# Mutating a minibinder against a HEPN domain protein

The starting design was a helical minibinder of 69 residues, modelled against a HEPN domain-containing protein from Candidatus Gottesmanbacteria.

Target: MKPHDDIRPTAAHRWIEKAQRHYATAMLNHHHGGYRDTTCYFAHQTVEIGLKGFLVAKDIRFPRVHVLPQLLTLCVRADDDFRQFGDGCVALNRYYIEEKYPLDTPVDHTEQDVEEALKISGEILDFIKKKLSP

Starting design: SRAEKIIKLWKELIEKLRKEGRDKFAETLESALEDFEDMVKNAKSEEDREFYERLYLGLYLAIIEYLKQ

Modelled complex:
């Protein structure tokens, strides 16, 4: 808890600001007809960074991981309301896997895939921001 | 148990990836499986245990579907 007004952000605030920047980048890329796989990957990164920011805010240690289910289970242990995001985290995790462990066969994302990724990541980020607001 | 079946499925997937030379992918999944085993062992309720099981089965199925492409 910050005791006084100070222009220096908390560690958790810096994580949330970074998550917001990734989300804004995903939205910008989508709105300007950018690569769909990049948009979806940034949506995954928004949630990964956001969940880590929540754990920082709660002083919960977490491993250096990128698999959203691993981070989500830690968040659920601290706040059971995170349980609602199980399916969303599984769905977004594919974009990390596709980015880091590509197949020889191209993956083609639909417009609906992108819109769902942005919706899910935006909802999770907004939820985290609400939980961390006074 | 359901957790034991999920662990077996994950171990088979990890082994398959290692045989295919995809060691970094296998390491990522192995890390996640270790967390699953710990979370299930220390689950405070059946509801928590079932949540972890559903989450990890869902992830497994998504990865298998990806690999079929």
């Amino acid at each position: 808890m910050k005791p006084h007004d100070d222009i220096r952000p908390t560690a958790a605030h810096r994580w949330i600001e970074k998550a917001q920047r990734h989300y804004a980048t995903a939205m910008l890329n989508h709105h300007h007809g950018g690569y769909r796989d990049t948009t979806c990957y940034f949506a995954h990164q928004t949630v990964e960074i956001g969940l880590k920011g929540f754990l920082v805010a709660k002083d919960i240690r977490f491993p250096r991981v990128h698999v959203l289910p691993q981070l989500l289970t830690l968040c659920v242990r601290a706040d059971d309301d995170f349980r609602q995001f199980g399916d969303g985290c599984v769905a977004l995790n594919r974009y990390y896997i596709e980015e880091k462990y590509p197949l020889d066969t191209p993956v083609d994302h639909t417009e609906q895939d992108v819109e769902e990724a942005l919706k899910i990541s935006g909802e999770i980020l907004d939820f985290i921001k609400k939980k961390l607001s006074p | 148990s359901r957790a034991e079946k999920i662990i077996k499925l994950w171990k088979e997937l990890i082994e398959k990836l290692r045989k295919e030379g995809r060691d970094k992918f296998a390491e990522t999944l192995e890390s996640a499986l270790e967390d699953f085993e710990d979370m299930v062992k220390n689950a405070k309720s059946e509801e928590d245990r079932e949540f972890y099981e559903r989450l990890y089965l869902g992830l497994y199925l998504a990865i298998i579907e990806y690999l079929k492409q």

The binder lay against the target mainly through its second and third helices. From helix 2, Asp35 hydrogen-bonded to the target's Gln70, and Phe25 rested on the target's Ile97 and Tyr101. From helix 3, Phe51 and Leu55 covered a largely nonpolar stretch of the target's helices, while Tyr66 reached a target loop.

All structures and binding changes here came from a computational model of the interface, and none was measured. Each round was compared with the reference, the best design up to that point.

## Round 1: tyrosine 66 to alanine

The mutant was predicted to bind far worse. Near the end of helix 3, Tyr66 had lain against the target's Ile97, Glu98, Leu103 and Val107 and hydrogen-bonded to the backbone of Tyr101 and Leu103. Alanine offers neither a ring nor a hydroxyl, and the model could no longer place the binder reliably.

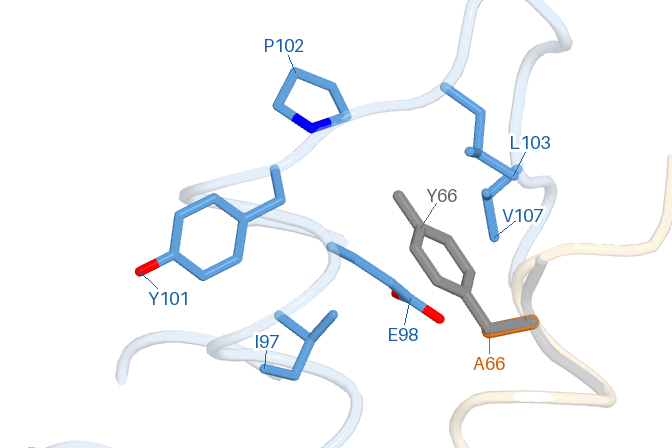
Tyrosine 66 (old side chain, gray) to alanine (new, orange), overlaid on the earlier pose, with the target's Ile97, Glu98, Tyr101 and Leu103 in blue. The close-ups each come from a single predicted structure, whose polar contacts are dashed; the discussion ignores those that don't recur across predictions.

## Round 2: lysine 24 to glutamine, threonine 28 to valine, leucine 59 to histidine, leucine 67 to phenylalanine

Computed binding went down sharply. Valine, lacking a hydroxyl, gave up Thr28's hydrogen bond to the target's Tyr101. His59 put a polar ring against the target's nonpolar Val67 and Pro69, and the binder's Arg54 lost its salt bridge to Asp87. Gln24 remained peripheral, and Phe67's closer contact with the target's Leu103 evidently did not compensate.

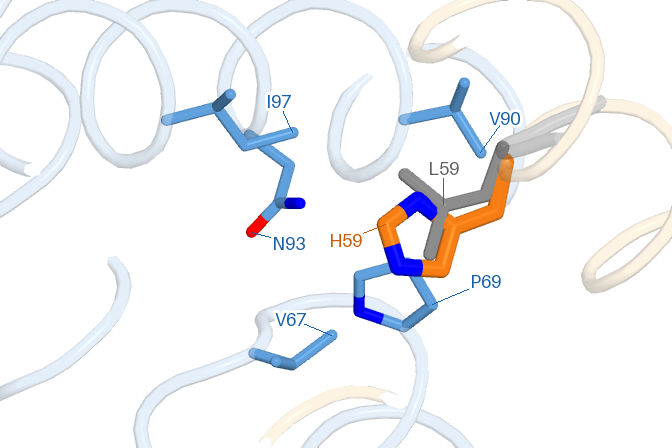
Leucine 59 to histidine, with the target's Val67, Pro69 and Asn93.

## Round 3: phenylalanine 25 to methionine, serine 31 to asparagine, aspartate 35 to threonine, tyrosine 66 to alanine

The calculation strongly disfavored this set. On helix 2, Met25 and Thr35 kept their predecessors' partners, and Asn31 added a hydrogen bond to the target's Gln70. Ala66, however, only grazed the target's Leu103. Given round 1, the missing tyrosine was the likeliest cause.

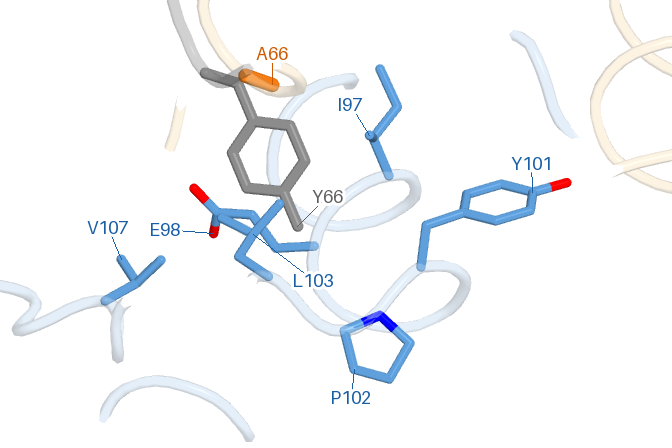
Tyrosine 66 to alanine, with the target's Ile97, Glu98, Tyr101 and Leu103.

## Round 4: glycine 58 to leucine

This mutation was predicted to be beneficial and entered the reference. Glycine, in the middle of helix 3, had hardly reached the target's Val90, whereas leucine settled against it. Covering that nonpolar surface probably outweighed the contact that neighboring Leu59 lost with the target's Asn93. Leucine also generally suits a helix better than glycine.

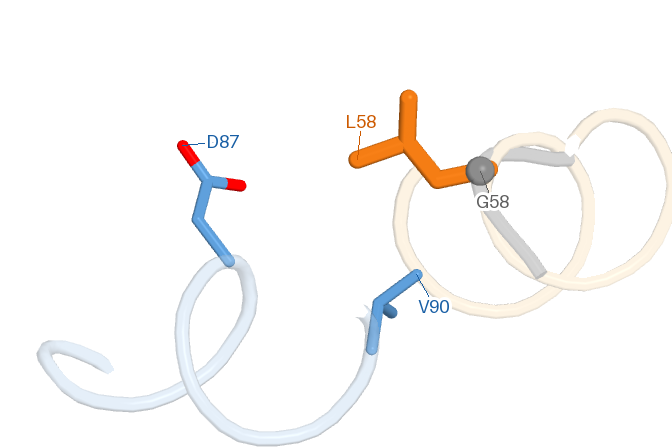
Glycine 58 to leucine, with the target's Asp87 and Val90.

## Round 5: phenylalanine 25 to isoleucine, tyrosine 66 to tryptophan, leucine 67 to valine, glutamine 69 to isoleucine

The result was expected to be a much weaker binder. No dependable pose emerged, so the new contacts could not be read. Tryptophan is bulkier than tyrosine and lacks its hydroxyl, which may have spoiled the fit against the target's Tyr101 and Leu103, but the other mutations could have contributed.

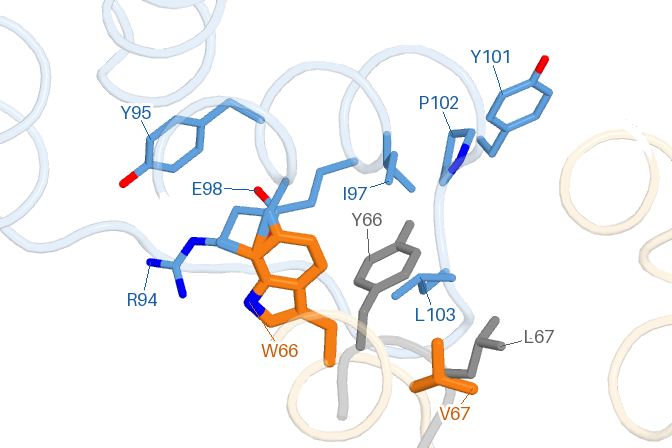
Tyrosine 66 to tryptophan and leucine 67 to valine, with the target's Ile97, Tyr101 and Leu103.

## Round 6: phenylalanine 25 to methionine, methionine 39 to alanine

Computed binding went up, and both helix 2 mutations were carried forward. Met25 covered the target's Ile97 and Tyr101, as phenylalanine had. Ala39 largely withdrew from the target's Thr73 and Arg77, while the binder's Phe51 gained contact with Leu72 and its Tyr52 with Val76. The smaller side chain may have let helix 3 sit closer.

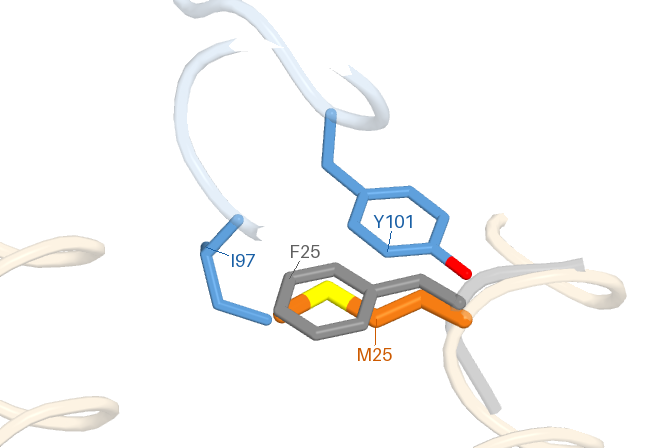
Phenylalanine 25 to methionine, with the target's Ile97 and Tyr101.

## Round 7: leucine 55 to arginine, tyrosine 66 to phenylalanine

The pair was predicted to be deleterious. Leu55 had occupied a patch formed by the target's Pro69, Leu72 and Gly86, a poor place for a charge. The binder adopted another pose, with Arg55 at the target's Tyr96 and Glu98, and Phe66 over Leu72 and Gly86. Either mutation could have driven the move.

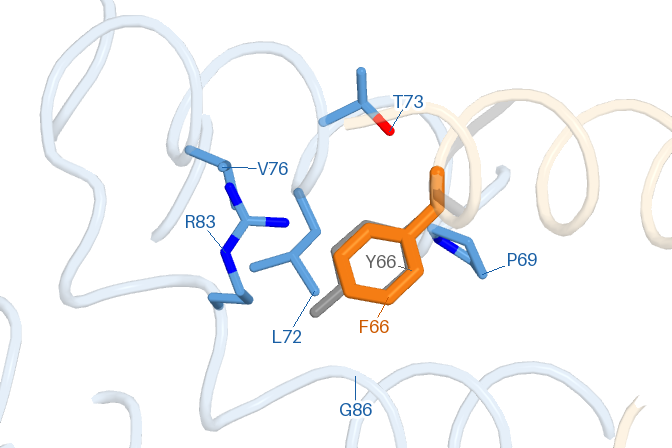
Tyrosine 66 to phenylalanine, with the old binder overlaid on the new pose and the target's Pro69, Leu72 and Gly86.

## Round 8: aspartate 35 to threonine

This change was predicted to be neutral and was not kept. Threonine preserved the hydrogen bond to the target's Gln70 and added packing on Thr73 and Leu74. Losses elsewhere may have cancelled that gain: the binder's Met25 and Thr28 let go of Tyr101, and its Leu55 of Leu72.

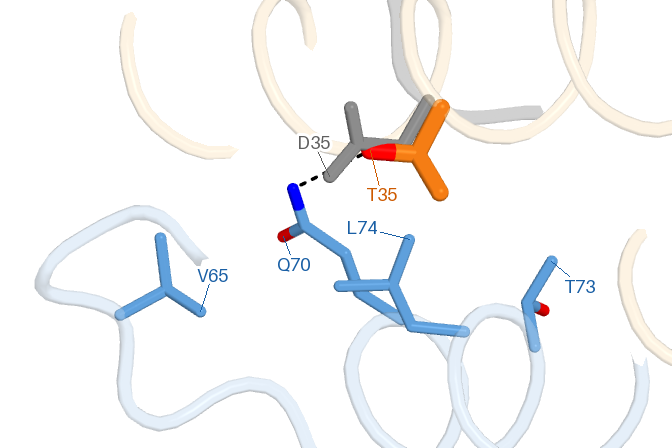
Aspartate 35 to threonine, with the target's Gln70, Thr73 and Leu74.

## Round 9: arginine 22 to phenylalanine, leucine 55 to tyrosine

Predicted binding fell steeply. Arg22, in a binder loop, had only brushed the target, and Phe22 made no lasting contact. In a changed pose, Tyr55 lay on the target's Val67, Tyr96 and Ile97 and hydrogen-bonded to Asn93. Its large, polar-tipped ring may have suited leucine's old site poorly.

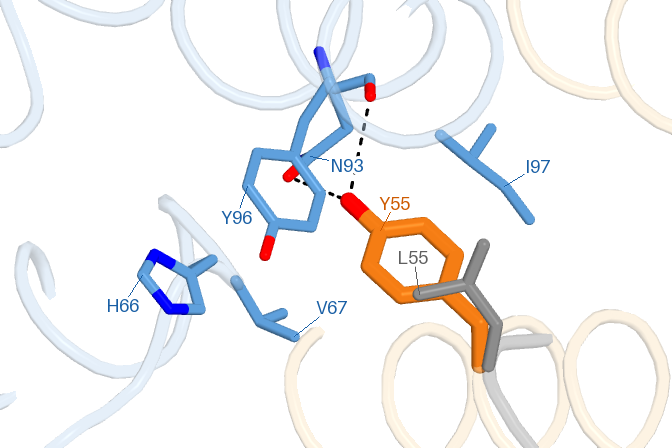
Leucine 55 to tyrosine, with the old binder overlaid on the new pose and the target's Val67, Asn93, Tyr96 and Ile97.

## Round 10: leucine 55 to lysine

The mutant was predicted to bind worse. Lysine left the target's Pro69, Leu72 and Gly86 for a salt bridge with Asp104 as the binder repositioned. This single change suggested that an ion pair elsewhere could not replace leucine's nonpolar packing.

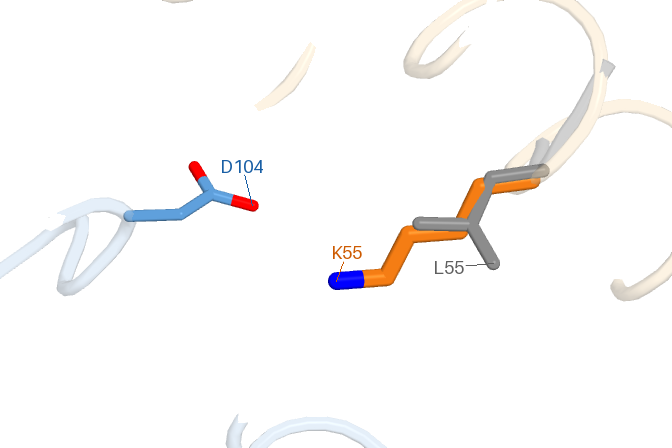
Leucine 55 to lysine, with the old binder overlaid on the new pose and the target's Asp104.

## Round 11: methionine 25 to phenylalanine

Computed binding was about unchanged, so methionine stayed. Phenylalanine kept the target's Ile97 but traded Tyr101 for Glu98. The binder's Arg22 and Tyr66 gained polar contacts with Glu98, while its Thr28 and Tyr66 lost hydrogen bonds to the target loop. Since either residue served at position 25, the gain in round 6 probably owed more to Ala39.

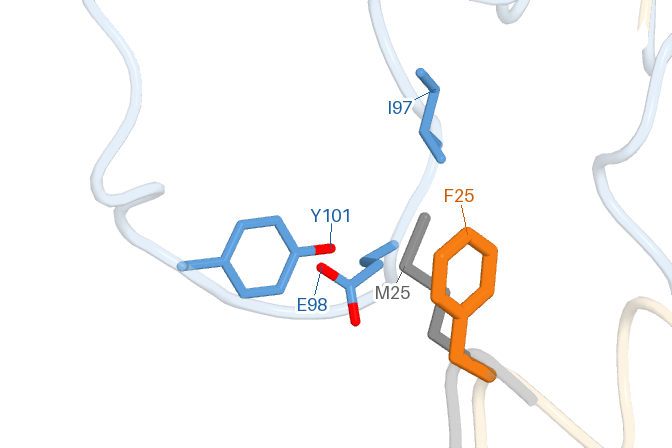
Methionine 25 to phenylalanine, with the target's Ile97, Glu98 and Tyr101.

## Round 12: aspartate 48 to alanine, leucine 55 to phenylalanine

The calculation disfavored these mutations. Asp48 had paired with the target's Arg83 while sitting close to the like-charged Asp80, and alanine removed both interactions. The pose changed again, bringing Ala48 to the target's Tyr101 and Phe55 to Val67, Asn93, Tyr96 and Ile97. The resemblance to round 9 pointed toward the ring at position 55, without isolating it.

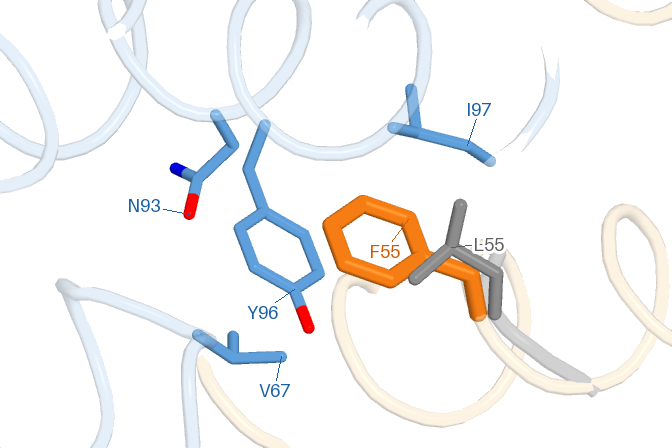
Leucine 55 to phenylalanine, with the old binder overlaid on the new pose and the target's Val67, Asn93, Tyr96 and Ile97.

## Round 13: aspartate 38 to glutamate, tyrosine 56 to valine

This variant was expected to be a far weaker binder. Despite its unchanged charge, Glu38 did not maintain aspartate's salt bridge to the target's Arg77, and Val56 lost tyrosine's light touch on Gln70 and Thr73. The binder's Lys44 also released the Arg77 backbone, and its Phe51 and Leu55 slipped off Leu72. These modest mutations seemed to loosen the wider interface.

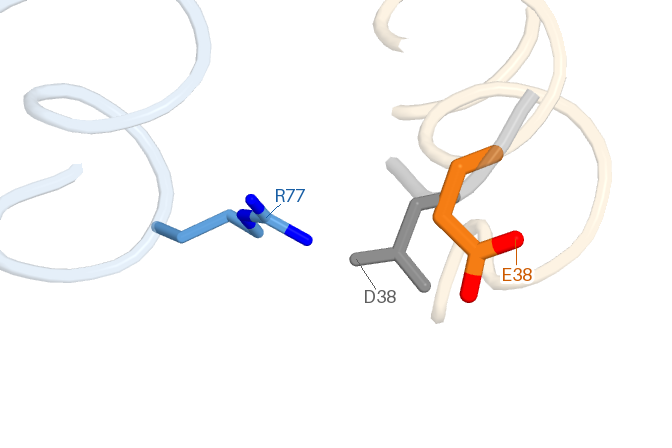
Aspartate 38 to glutamate, with the target's Arg77.

## Round 14: glutamate 47 to aspartate

Predicted binding held about level, and the reference stood. The shorter side chain, near the start of helix 3, scarcely reached the target's Arg83, with which glutamate had formed a salt bridge. That pairing apparently contributed little.

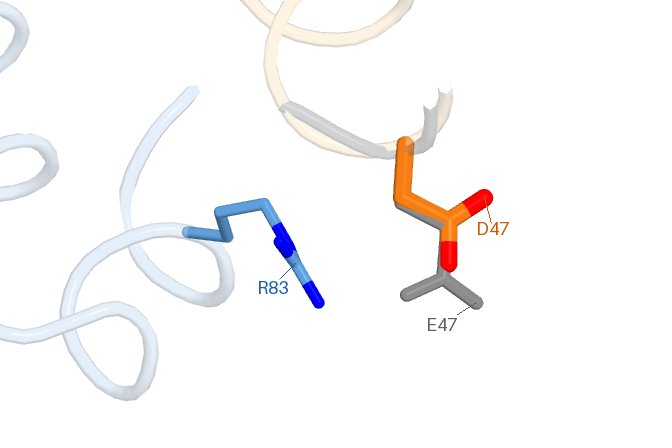
Glutamate 47 to aspartate, with the target's Arg83.

## Round 15: methionine 25 to arginine, leucine 59 to alanine

The pair was predicted to be strongly deleterious. Arg25 exchanged packing on the target's Ile97 and Tyr101 for a salt bridge to Glu98. The binder's Tyr66 came away from Ile97 and Glu98, and its Thr28 lost the bond to Tyr101. Ala59 still met the target's Pro69, though with less nonpolar surface to offer. Either mutation may have been costly.

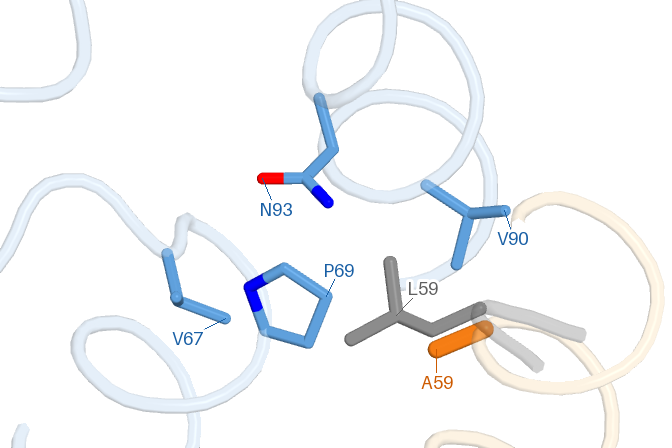
Leucine 59 to alanine, with the target's Val67, Pro69 and Val90.

## Round 16: glutamate 34 to asparagine, aspartate 35 to threonine, aspartate 48 to glutamine, tyrosine 52 to phenylalanine

This combination was favored by the calculation and became the reference. Gln48 gave up the salt bridge to the target's Arg83 but replaced a like-charge encounter with a hydrogen bond to Asp80. It also packed on the target's Val76 and bonded to its backbone. Phe52 kept the target's Thr73 and Val76 and added Arg77. Thr35 repeated its round 8 contacts, and position 34 stayed off the interface. Relief of charge repulsion was a plausible explanation, though untested alone.

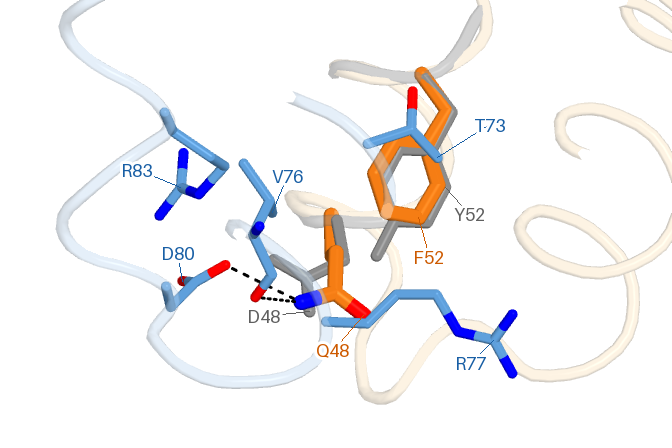
Aspartate 48 to glutamine and tyrosine 52 to phenylalanine, with the target's Thr73, Val76, Arg77, Asp80 and Arg83.

## Round 17: glutamate 47 to asparagine, leucine 55 to phenylalanine, leucine 58 to phenylalanine, leucine 67 to asparagine

Computed binding dropped a long way. Phe55 stayed on leucine's patch this time and extended to the target's Val90, while Phe58 spread from Val90 onto Asp87. The binder's Arg54 lost its salt bridge to Asp87, and its Tyr66 the bond to the Leu103 backbone. Asn47 remained marginal, and Asn67 lost touch with the target. Two neighboring rings may have crowded the site.

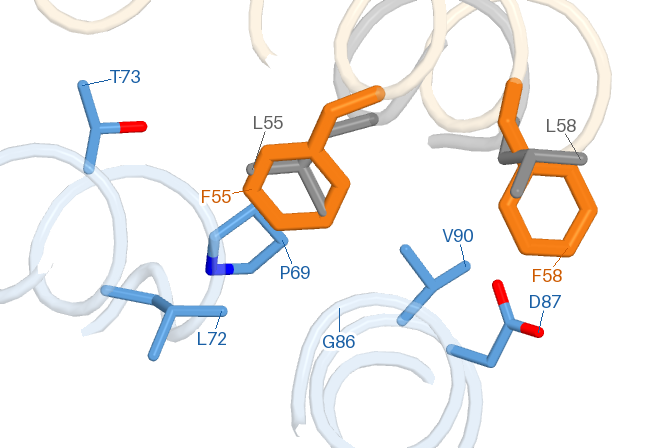
Leucines 55 and 58 to phenylalanine, with the target's Pro69, Leu72, Gly86, Asp87 and Val90.

## The final design and what the target wants

The best design came from round 16. It carried Met25, Asn34, Thr35, Ala39, Gln48, Phe52 and Leu58, had a confidently modelled interface, and was predicted to bind far better than the start.

Final design: SRAEKIIKLWKELIEKLRKEGRDKMAETLESALNTFEDAVKNAKSEEQREFFERLYLLLYLAIIEYLKQ

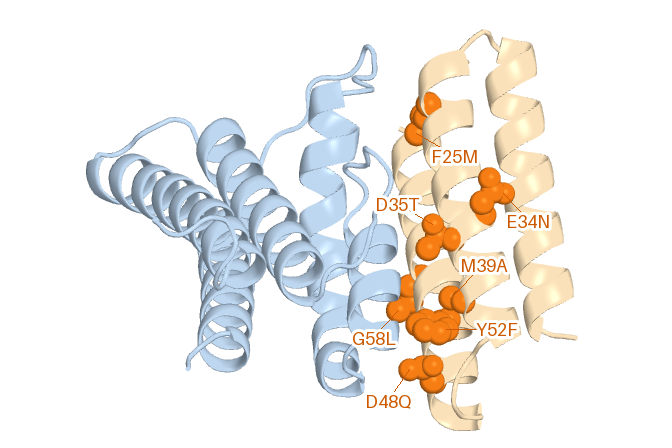
The final complex, with the target in pale blue, the binder in pale orange and side chains differing from the start as orange spheres.

The predictions favored nonpolar packing along helix 3: leucine at 55 on the target's Pro69, Leu72 and Gly86, leucine at 58 on Val90, and leucine at 59 on Pro69. Phenylalanines at 51 and 52 covered the target's Val76. Tyrosine at 66 appeared to anchor the far end through both packing and hydrogen bonds to the target's loop backbone.

On helix 2, the calculation accepted methionine or phenylalanine at 25, aspartate or threonine at 35 facing the target's Gln70, and a small residue at 39. The best design also kept Thr28 bonded to the target's Tyr101, Asp38 paired with Arg77 and Arg54 with Asp87, and it placed a neutral amide at 48 beside Asp80.

The changes to avoid, by these predictions, were replacing Tyr66 and putting a positive charge or an aromatic ring at 55. Variants that traded nonpolar packing for a new salt bridge were consistently disfavored.